Substitutions in a minibinder against a Teratosphaeria CFEM domain protein

The target was an extracellular membrane CFEM domain-containing protein from Teratosphaeria.

Target sequence: MHLPLLFTVTVWLLAPSAHGQDLDDTLDARGVGCQDDIVKFCQCVDVASRFATPIYNKERTRAACKAYPVREGTPQFTFDEHIDLCWDKIGVKGKHRPFCGDVFANRCGVEIEDRTFGSCADKPNDPQFVH

Starting minibinder: GRLKRFPIPDNLEEVRRQLRSLFPSEEEVEEALEEIIEAYLELLANPSEKSARVYLVTPDGEVYEFIISKELKNLLR

The predicted pose of the binder on its target:
């Protein structure tokens, strides 16, 4: 941490104007610094072989969602059972924060040999998502 | 690890272009293309499926998903 002033504040002291706390969507979601691969919805999938249809891994998706790092004092990302995806459903100041896709994916599986990967996109109905 | 994908290609030339963006040599591109053709032929033999997914691992270790439709032009007809 950090920048206690920026967040600690306790921004409330600054009369919560829209300017007192500029929680850049990428800054809130990243906690770990993300330069690209910025996406809004993610799931974990298992890929058993190069020809296998990926298999949705609900347990790992839920776990990765819960473990995704967020800035202290902001809500955790939500595993949304209606769409079987993780995203910032609660949001911060009326905005839904994106993920850093690589960071989410590492919570699905770090090594290629783990055979579980992060699949992420900007729309919940992206055809790459599986159930 | 991160799973990525390309847009669904309309024809064989687009498939080759996508593969060339991932693999450094024409030999690797041709090997990957053979995998895609095999998946397409398997797809044609499976009346319950409309598309096939082929997963290729790049030299960088990323996994790319190729989705091949039965309507892919210039691959078989």
């Amino acid at each position: 941490m950090h920048l206690p002033l920026l967040f600690t504040v306790t921004v409330w002291l600054l009369a919560p104007s829209a300017h007192g706390q500029d929680l850049d969507d990428t800054l809130d979601a990243r906690g770990v610094g993300c330069q690209d691969d910025i996406v809004k919805f993610c799931q974990c999938v298992d890929v058993a072989s190069r020809f296998a249809t990926p298999i949705y891994n609900k347990e790992r998706t839920r776990a990765a969602c819960k473990a995704y790092p967020v800035r202290e004092g902001t809500p955790q990302f939500t595993f949304d059972e209606h769409i079987d995806l993780c995203w910032d459903k609660i949001g911060v100041k009326g905005k839904h924060r994106p993920f850093c896709g690589d960071v989410f994916a590492n919570r699905c599986g770090v090594e290629i040999e783990d055979r579980t990967f992060g699949s992420c996109a900007d729309k919940p109905n992206d055809p790459q998502f599986v159930h | 690890g991160r799973l990525k994908r390309f847009p669904i290609p309309d024809n064989l030339e687009e498939v080759r272009r996508q593969l060339r963006s991932l693999f450094p040599s024409e030999e690797e591109v041709e090997e990957a293309l053979e995998e895609i053709i095999e998946a397409y032929l398997e797809l044609l033999a499976n009346p319950s499926e409309k598309s096939a997914r082929v997963y290729l691992v790049t030299p960088d270790g990323e996994v790319y998903e190729f989705i091949i439709s039965k309507e892919l032009k210039n691959l078989l007809r």

Every structure and binding verdict here came from a computed prediction of the interface, never from measurement.

The first variant combined G1F, V57M and E65L and was predicted to be neutral, so the parent sequence stayed. Binder Gly1 had formed backbone hydrogen bonds with target Gly109 and Gly118, Val57 had packed on target Ile112, and Glu65 had grazed target Pro54. The variant could not be placed reliably, leaving the new contacts unknown.

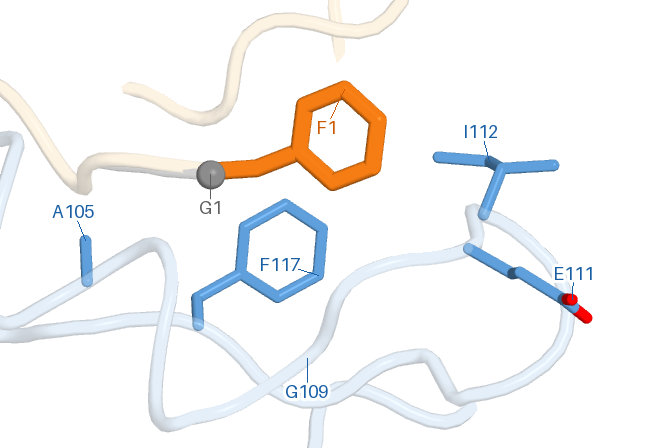
G1F near target Gly109, Ile112 and Phe117, with the old side chain gray, the new one orange and target residues blue. Throughout, dashed lines are the polar contacts of just the one model drawn; only those that persist from model to model count as bonds in the text.

A39L with E65R ranked lower. Binder Ala39, in helix 2, had rested against target Phe51, and Glu65 lay at the interface's edge. Added bulk or the reversed charge may have interfered, but the model gave no dependable arrangement to check.

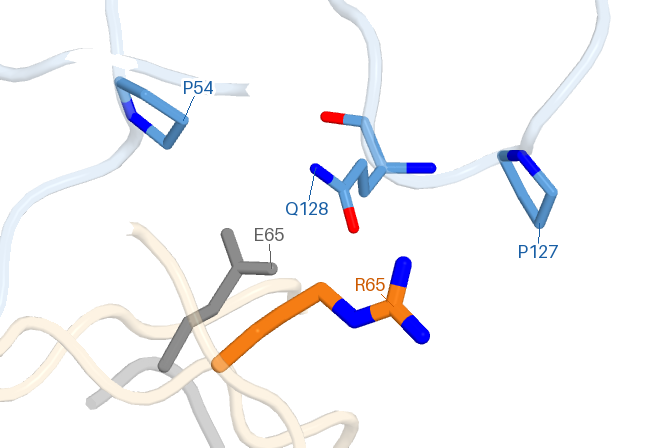
E65R near target Pro54, Pro127 and Gln128.

E28D with L72H was predicted to be beneficial and became the parent sequence. Binder Glu28, in helix 2, had made no steady contact, whereas the shorter Asp28 formed a salt bridge with target Arg50. Position 72 had no lasting contact before or after, making the new charge pair the likelier explanation.

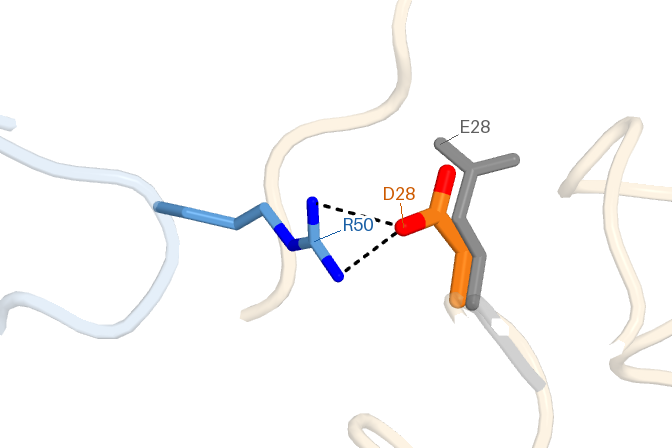
E28D and target Arg50, with the old binder laid onto the new pose.

With L3I and N46D, the modelled interaction got weaker. Binder Leu3, in the N-terminal loop, had bonded to the backbone of target Gly118 and packed on target Ser119 and Gln128, while Asn46 had no stable contact. The variant's position was uncertain, and neither substitution could be singled out.

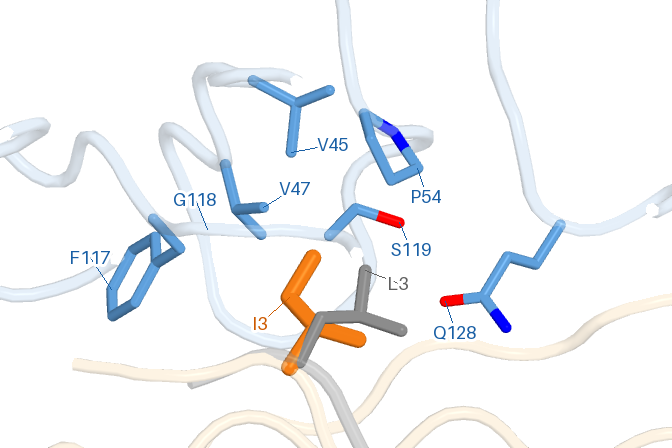
L3I near target Phe117, Gly118, Ser119 and Gln128.

R2E with L3I also ranked lower. Binder Arg2 had formed a salt bridge with target Asp37 and packed on target Ala105 and Cys120. Glutamate would be expected to repel that aspartate, although no reliable structure emerged to show it.

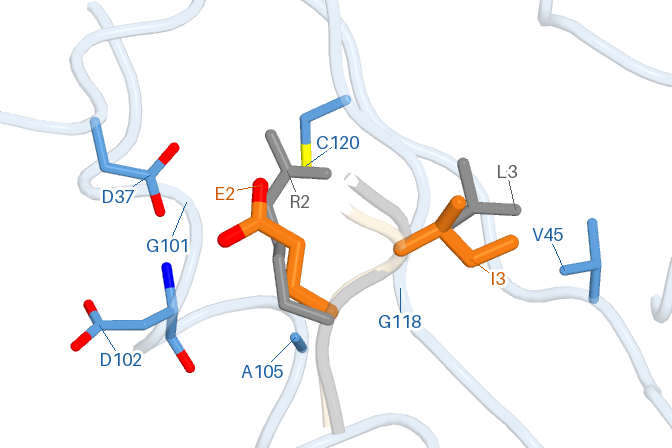
R2E and L3I near target Asp37, Val45, Ala105 and Gly118.

Y55E, V57Y and E65D together were predicted to be strongly deleterious. In binder strand 1, Tyr55 had packed on target Pro54, and Val57 had touched target Arg50 and Ile112 while bonding to the Arg50 backbone. Glu65 had only brushed target Gln128. A charge and a large ring may have suited this largely nonpolar patch poorly, but the new pose was too uncertain to tell.

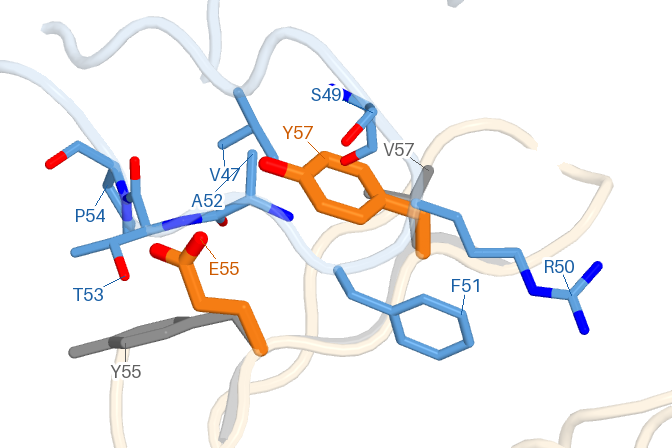
V57Y and Y55E near target Val47, Arg50 and Pro54, with the variant laid onto the earlier design's pose.

Y55V, V57I and E65Q ranked much higher, and all three entered the parent sequence. Binder Val55 packed on target Val47 as well as Pro54 and gained a backbone hydrogen bond with target Ala52. Ile57 kept the Arg50 contacts and packed on target Phe117 instead of Ile112. Gln65, in strand 2, hydrogen-bonded to the backbone of target Gln128.

Elsewhere, binder Phe23 and Ala32 reached target Phe51 and binder Arg53 reached Gln128, though Arg2 lost a bond to target Gly118. Beta-branched side chains favor strands, and an amide can donate a hydrogen bond that a carboxylate cannot, so all three substitutions may have contributed.

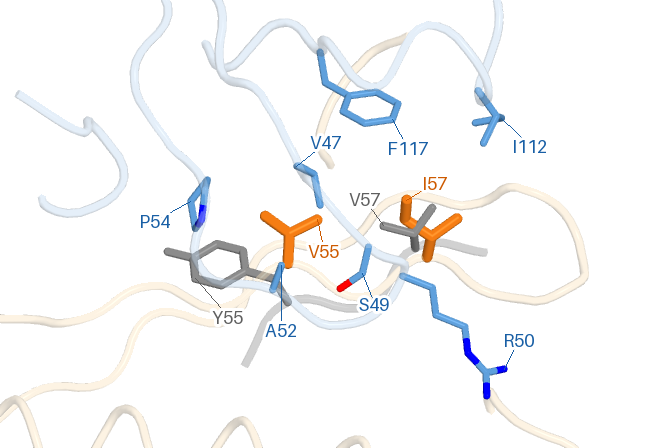
V57I and Y55V near target Val47, Arg50, Ala52, Pro54 and Phe117.

L3D with A32T made the modelled interaction much weaker. Binder Leu3 had packed on target Phe117 and Ser119, and Ala32 on target Phe51. Both packing positions became more polar, a plausible cost, though the complex was not modelled with confidence.

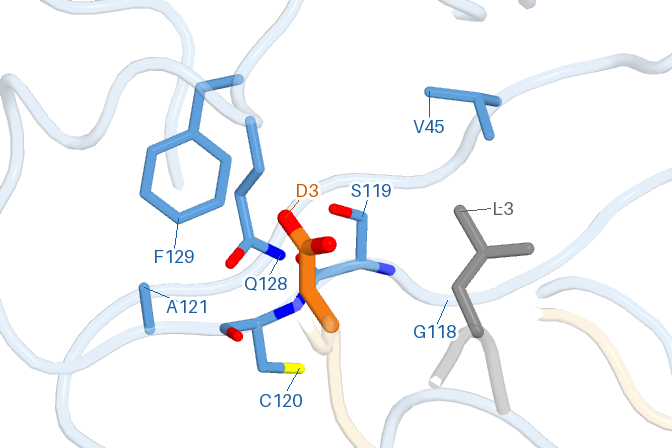
L3D near target Val45, Gly118 and Ser119, with the variant laid onto the earlier design's pose.

The variant carrying R2K and V55T ranked far lower. Binder Lys2 kept the salt bridge with target Asp37 and added one with Asp36, but lost target Cys120. Thr55 packed much as valine had, yet lost the backbone bond with target Ala52. Binder Phe23 and Ala32 also left target Phe51. The extra charge pair apparently could not offset these losses.

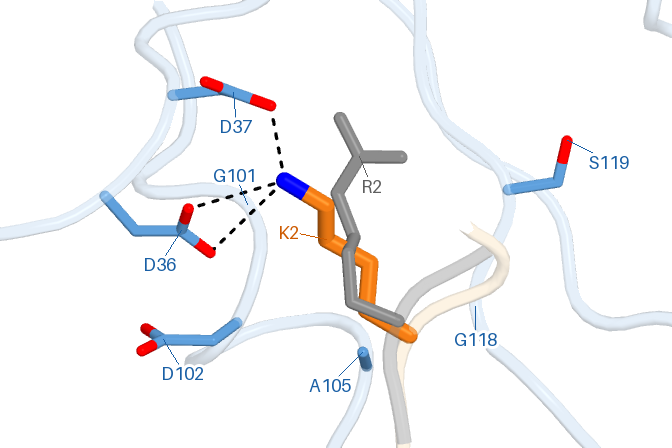
R2K near target Asp36, Asp37, Gly101 and Ala105.

I57V with V63I was predicted to be highly deleterious. Binder Val57 still touched target Arg50 but lost their backbone bond and its packing on target Phe117. Ile63 touched Phe117 just as valine had, while binder Leu3 lost that ring. A carbon added in strand 2 seemingly did not replace the one removed from strand 1.

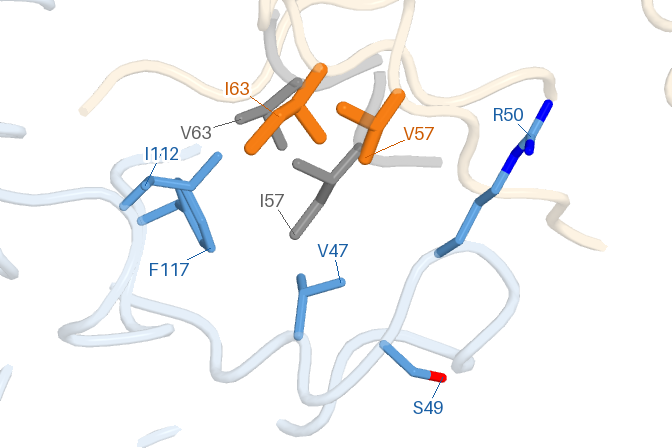
I57V and V63I near target Arg50, Ile112 and Phe117.

After R5M and E31Y, the modelled interaction was far weaker. Binder Met5 packed on target Gln128 but could not reproduce the arginine's salt bridge with target Asp126. Tyr31 hydrogen-bonded to target Arg50 and packed on it, replacing a salt bridge and a contact with target Phe51. Binder Asp28 lost its bridge too, suggesting that neutral contacts were poor replacements for these charge pairs.

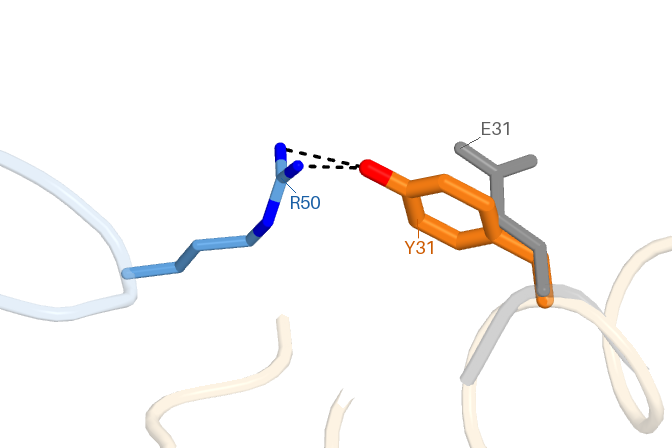
E31Y and target Arg50, with the old binder laid onto the new pose.

L3Y, D28S and V54M ranked much lower. Binder Tyr3 reached target Val45 and hydrogen-bonded to Ser119, but gave up target Phe117 and the Gly118 backbone bond. Ser28 lost the salt bridge with target Arg50, and binder position 54 remained marginal. Either the disturbed loop or the missing charge could have been responsible.

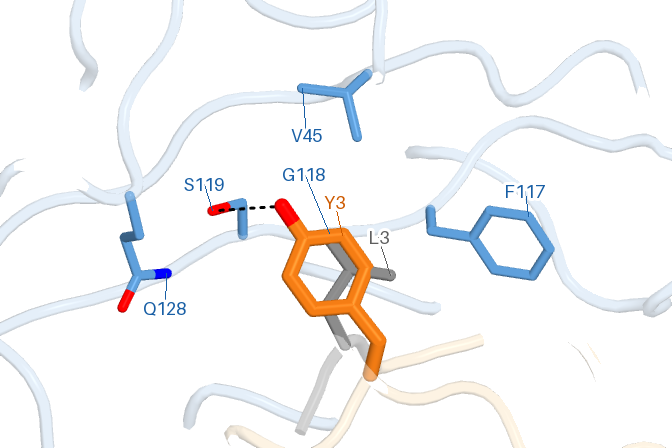
L3Y near target Val45, Phe117, Gly118 and Ser119.

A32S, E35D and I67L were predicted to be strongly deleterious. Binder Ser32 no longer held target Phe51, the shorter Asp35 kept Phe51 but lost target Ala52, and Leu67 kept target Gln128 but lost Pro127. The salt bridge from binder Asp28 also disappeared. These small losses probably added up.

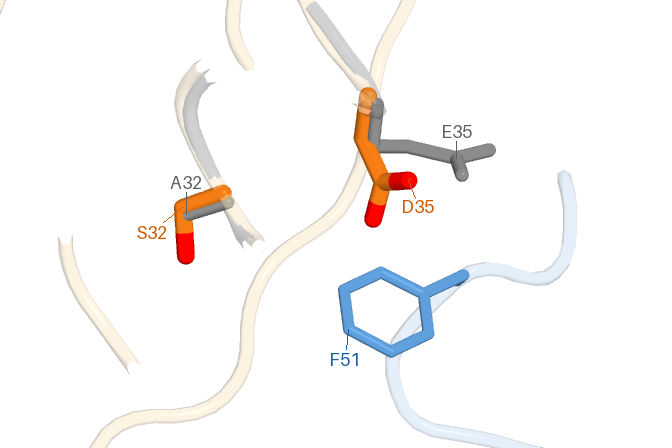
E35D and A32S near target Phe51, with the old binder laid onto the new pose.

A32K with R53V left the modelled interaction much weaker. Binder Lys32 scarcely met target Phe51, and both salt bridges from helix 2 to target Arg50 vanished, perhaps disturbed by the nearby positive charge. In strand 1, Val53 added packing on target Val130 but lost the arginine's hydrogen bond to the backbone of target Pro127.

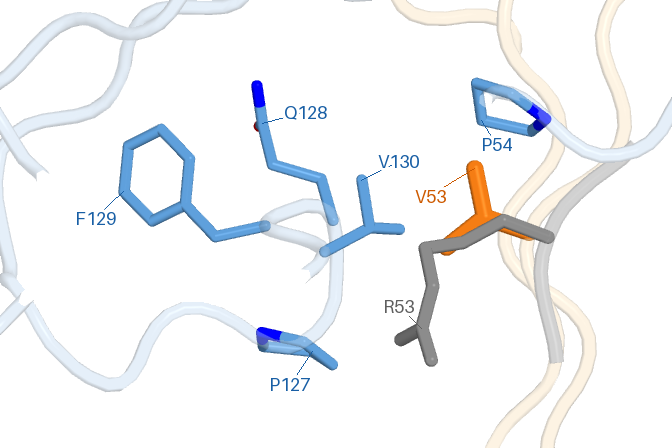
R53V near target Pro54, Pro127, Gln128 and Val130.

E35D with R53S ranked lower. Binder Asp35 lost target Ala52 and only skimmed Phe51. Ser53 kept target Pro54 but lost Gln128 and the Pro127 bond. Both side chains may have been too short to reach their former partners.

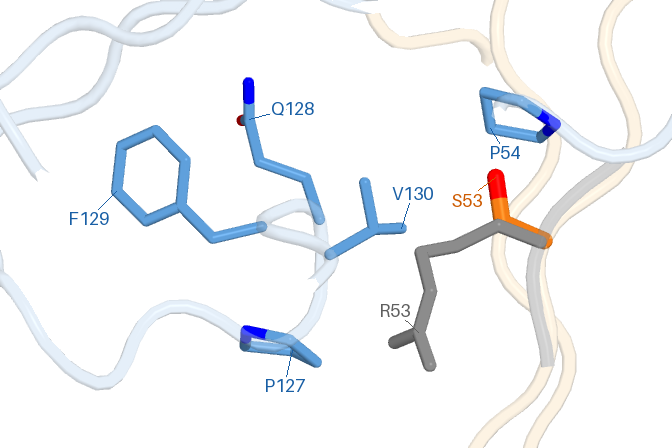
R53S near target Pro54, Pro127 and Gln128.

With L3I and R53H, the modelled interaction got stronger, and both joined the parent sequence. Binder Ile3 kept target Phe117 and the Gly118 backbone bond while losing Ser119. His53 preserved the arginine's contacts and added packing on target Val130 and a backbone hydrogen bond to target Thr53. Its ring offered both a flat surface and a hydrogen bond donor, making it the likelier contributor, though it was never tested alone.

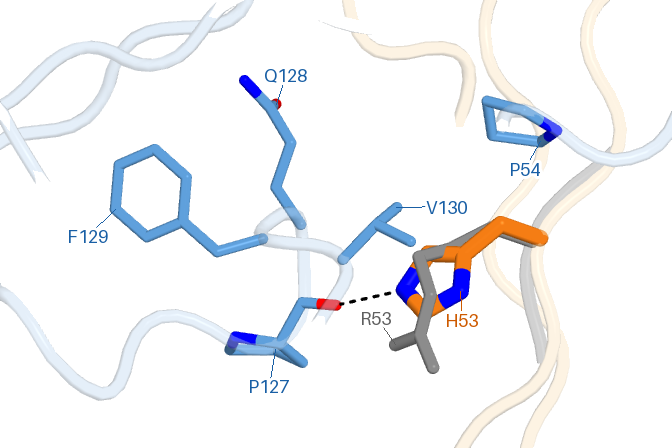
R53H near target Pro54, Pro127, Gln128 and Val130.

R2K, F23L and E35D were predicted to be very deleterious. Binder Lys2 retained the bridge with target Asp37 but lost target Gly101 and Cys120. Leu23 left target Phe51, and Asp35 again lost target Ala52. Binder Ile36 and Val54 picked up Phe51, which apparently did not make up for the reduced packing of the smaller side chains.

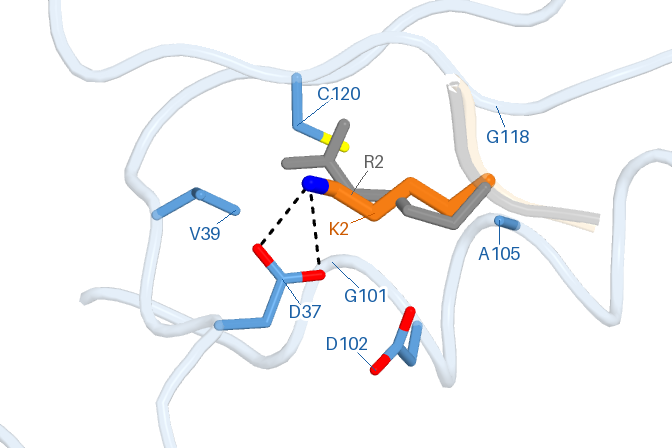
R2K near target Asp37, Gly101, Ala105 and Cys120.

I3L, H53R and Q65E ranked far lower. Binder Leu3 lost target Phe117, Arg53 lacked the histidine's Thr53 bond and its packing on target Gln128 and Val130, and Glu65 lost the bond to the Gln128 backbone. This variant differed from the previous parent sequence only by Q65E, and the drop exceeded the gain being reversed, suggesting that the amide mattered.

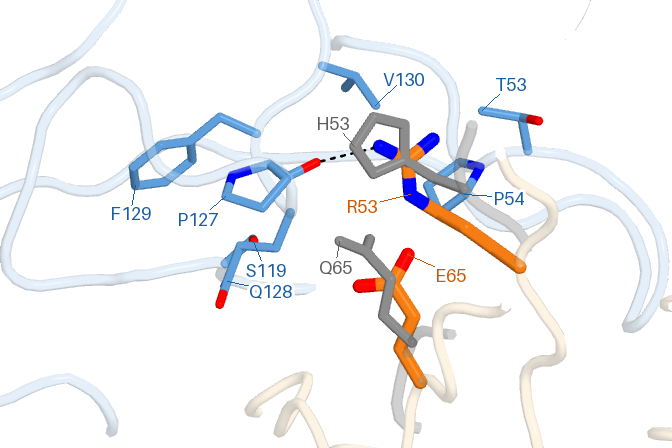
H53R and Q65E near target Thr53, Pro54, Pro127 and Gln128.

The best design carried L3I, E28D, R53H, Y55V, V57I, E65Q and L72H. It ranked far higher than the start, with a confidently predicted interface.

Final sequence: GRIKRFPIPDNLEEVRRQLRSLFPSEEDVEEALEEIIEAYLELLANPSEKSAHVVLITPDGEVYQFIISKEHKNLLR

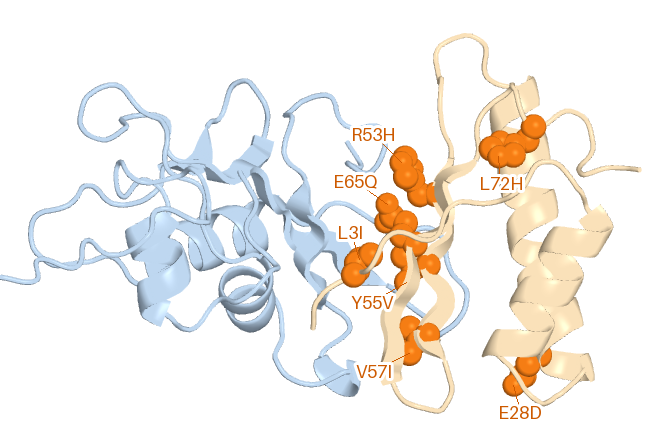
The final complex, with the target pale blue, the binder pale orange and side chains that differ from the start as orange spheres.

The predictions favored a binder strand paired with the target backbone at Arg50, Ala52 and Thr53. On that strand, His53 combined packing with hydrogen bonding, while the branched, nonpolar Val55 and Ile57 covered target Val47, Pro54, Ile112 and Phe117. Alongside, binder Val63 met Phe117, Gln65 bonded to the backbone of target Gln128, and Ile67 packed on Pro127 and Gln128.

They also favored acids at binder positions 28 and 31 facing target Arg50, with Phe23, a small Ala32 and a long Glu35 around target Phe51. At the binder's N-terminus, Gly1 and the aliphatic Ile3 held the target backbone at Gly118, and arginines at 2 and 5 paired with target Asp37 and Asp126.

The changes to avoid, judging mostly from combined substitutions, were removing those charges, using lysine at 2, making 3, 32 or 55 more polar, shortening 35 or 57, losing the hydrogen bond from 53 to target Pro127, and placing an acid at 65.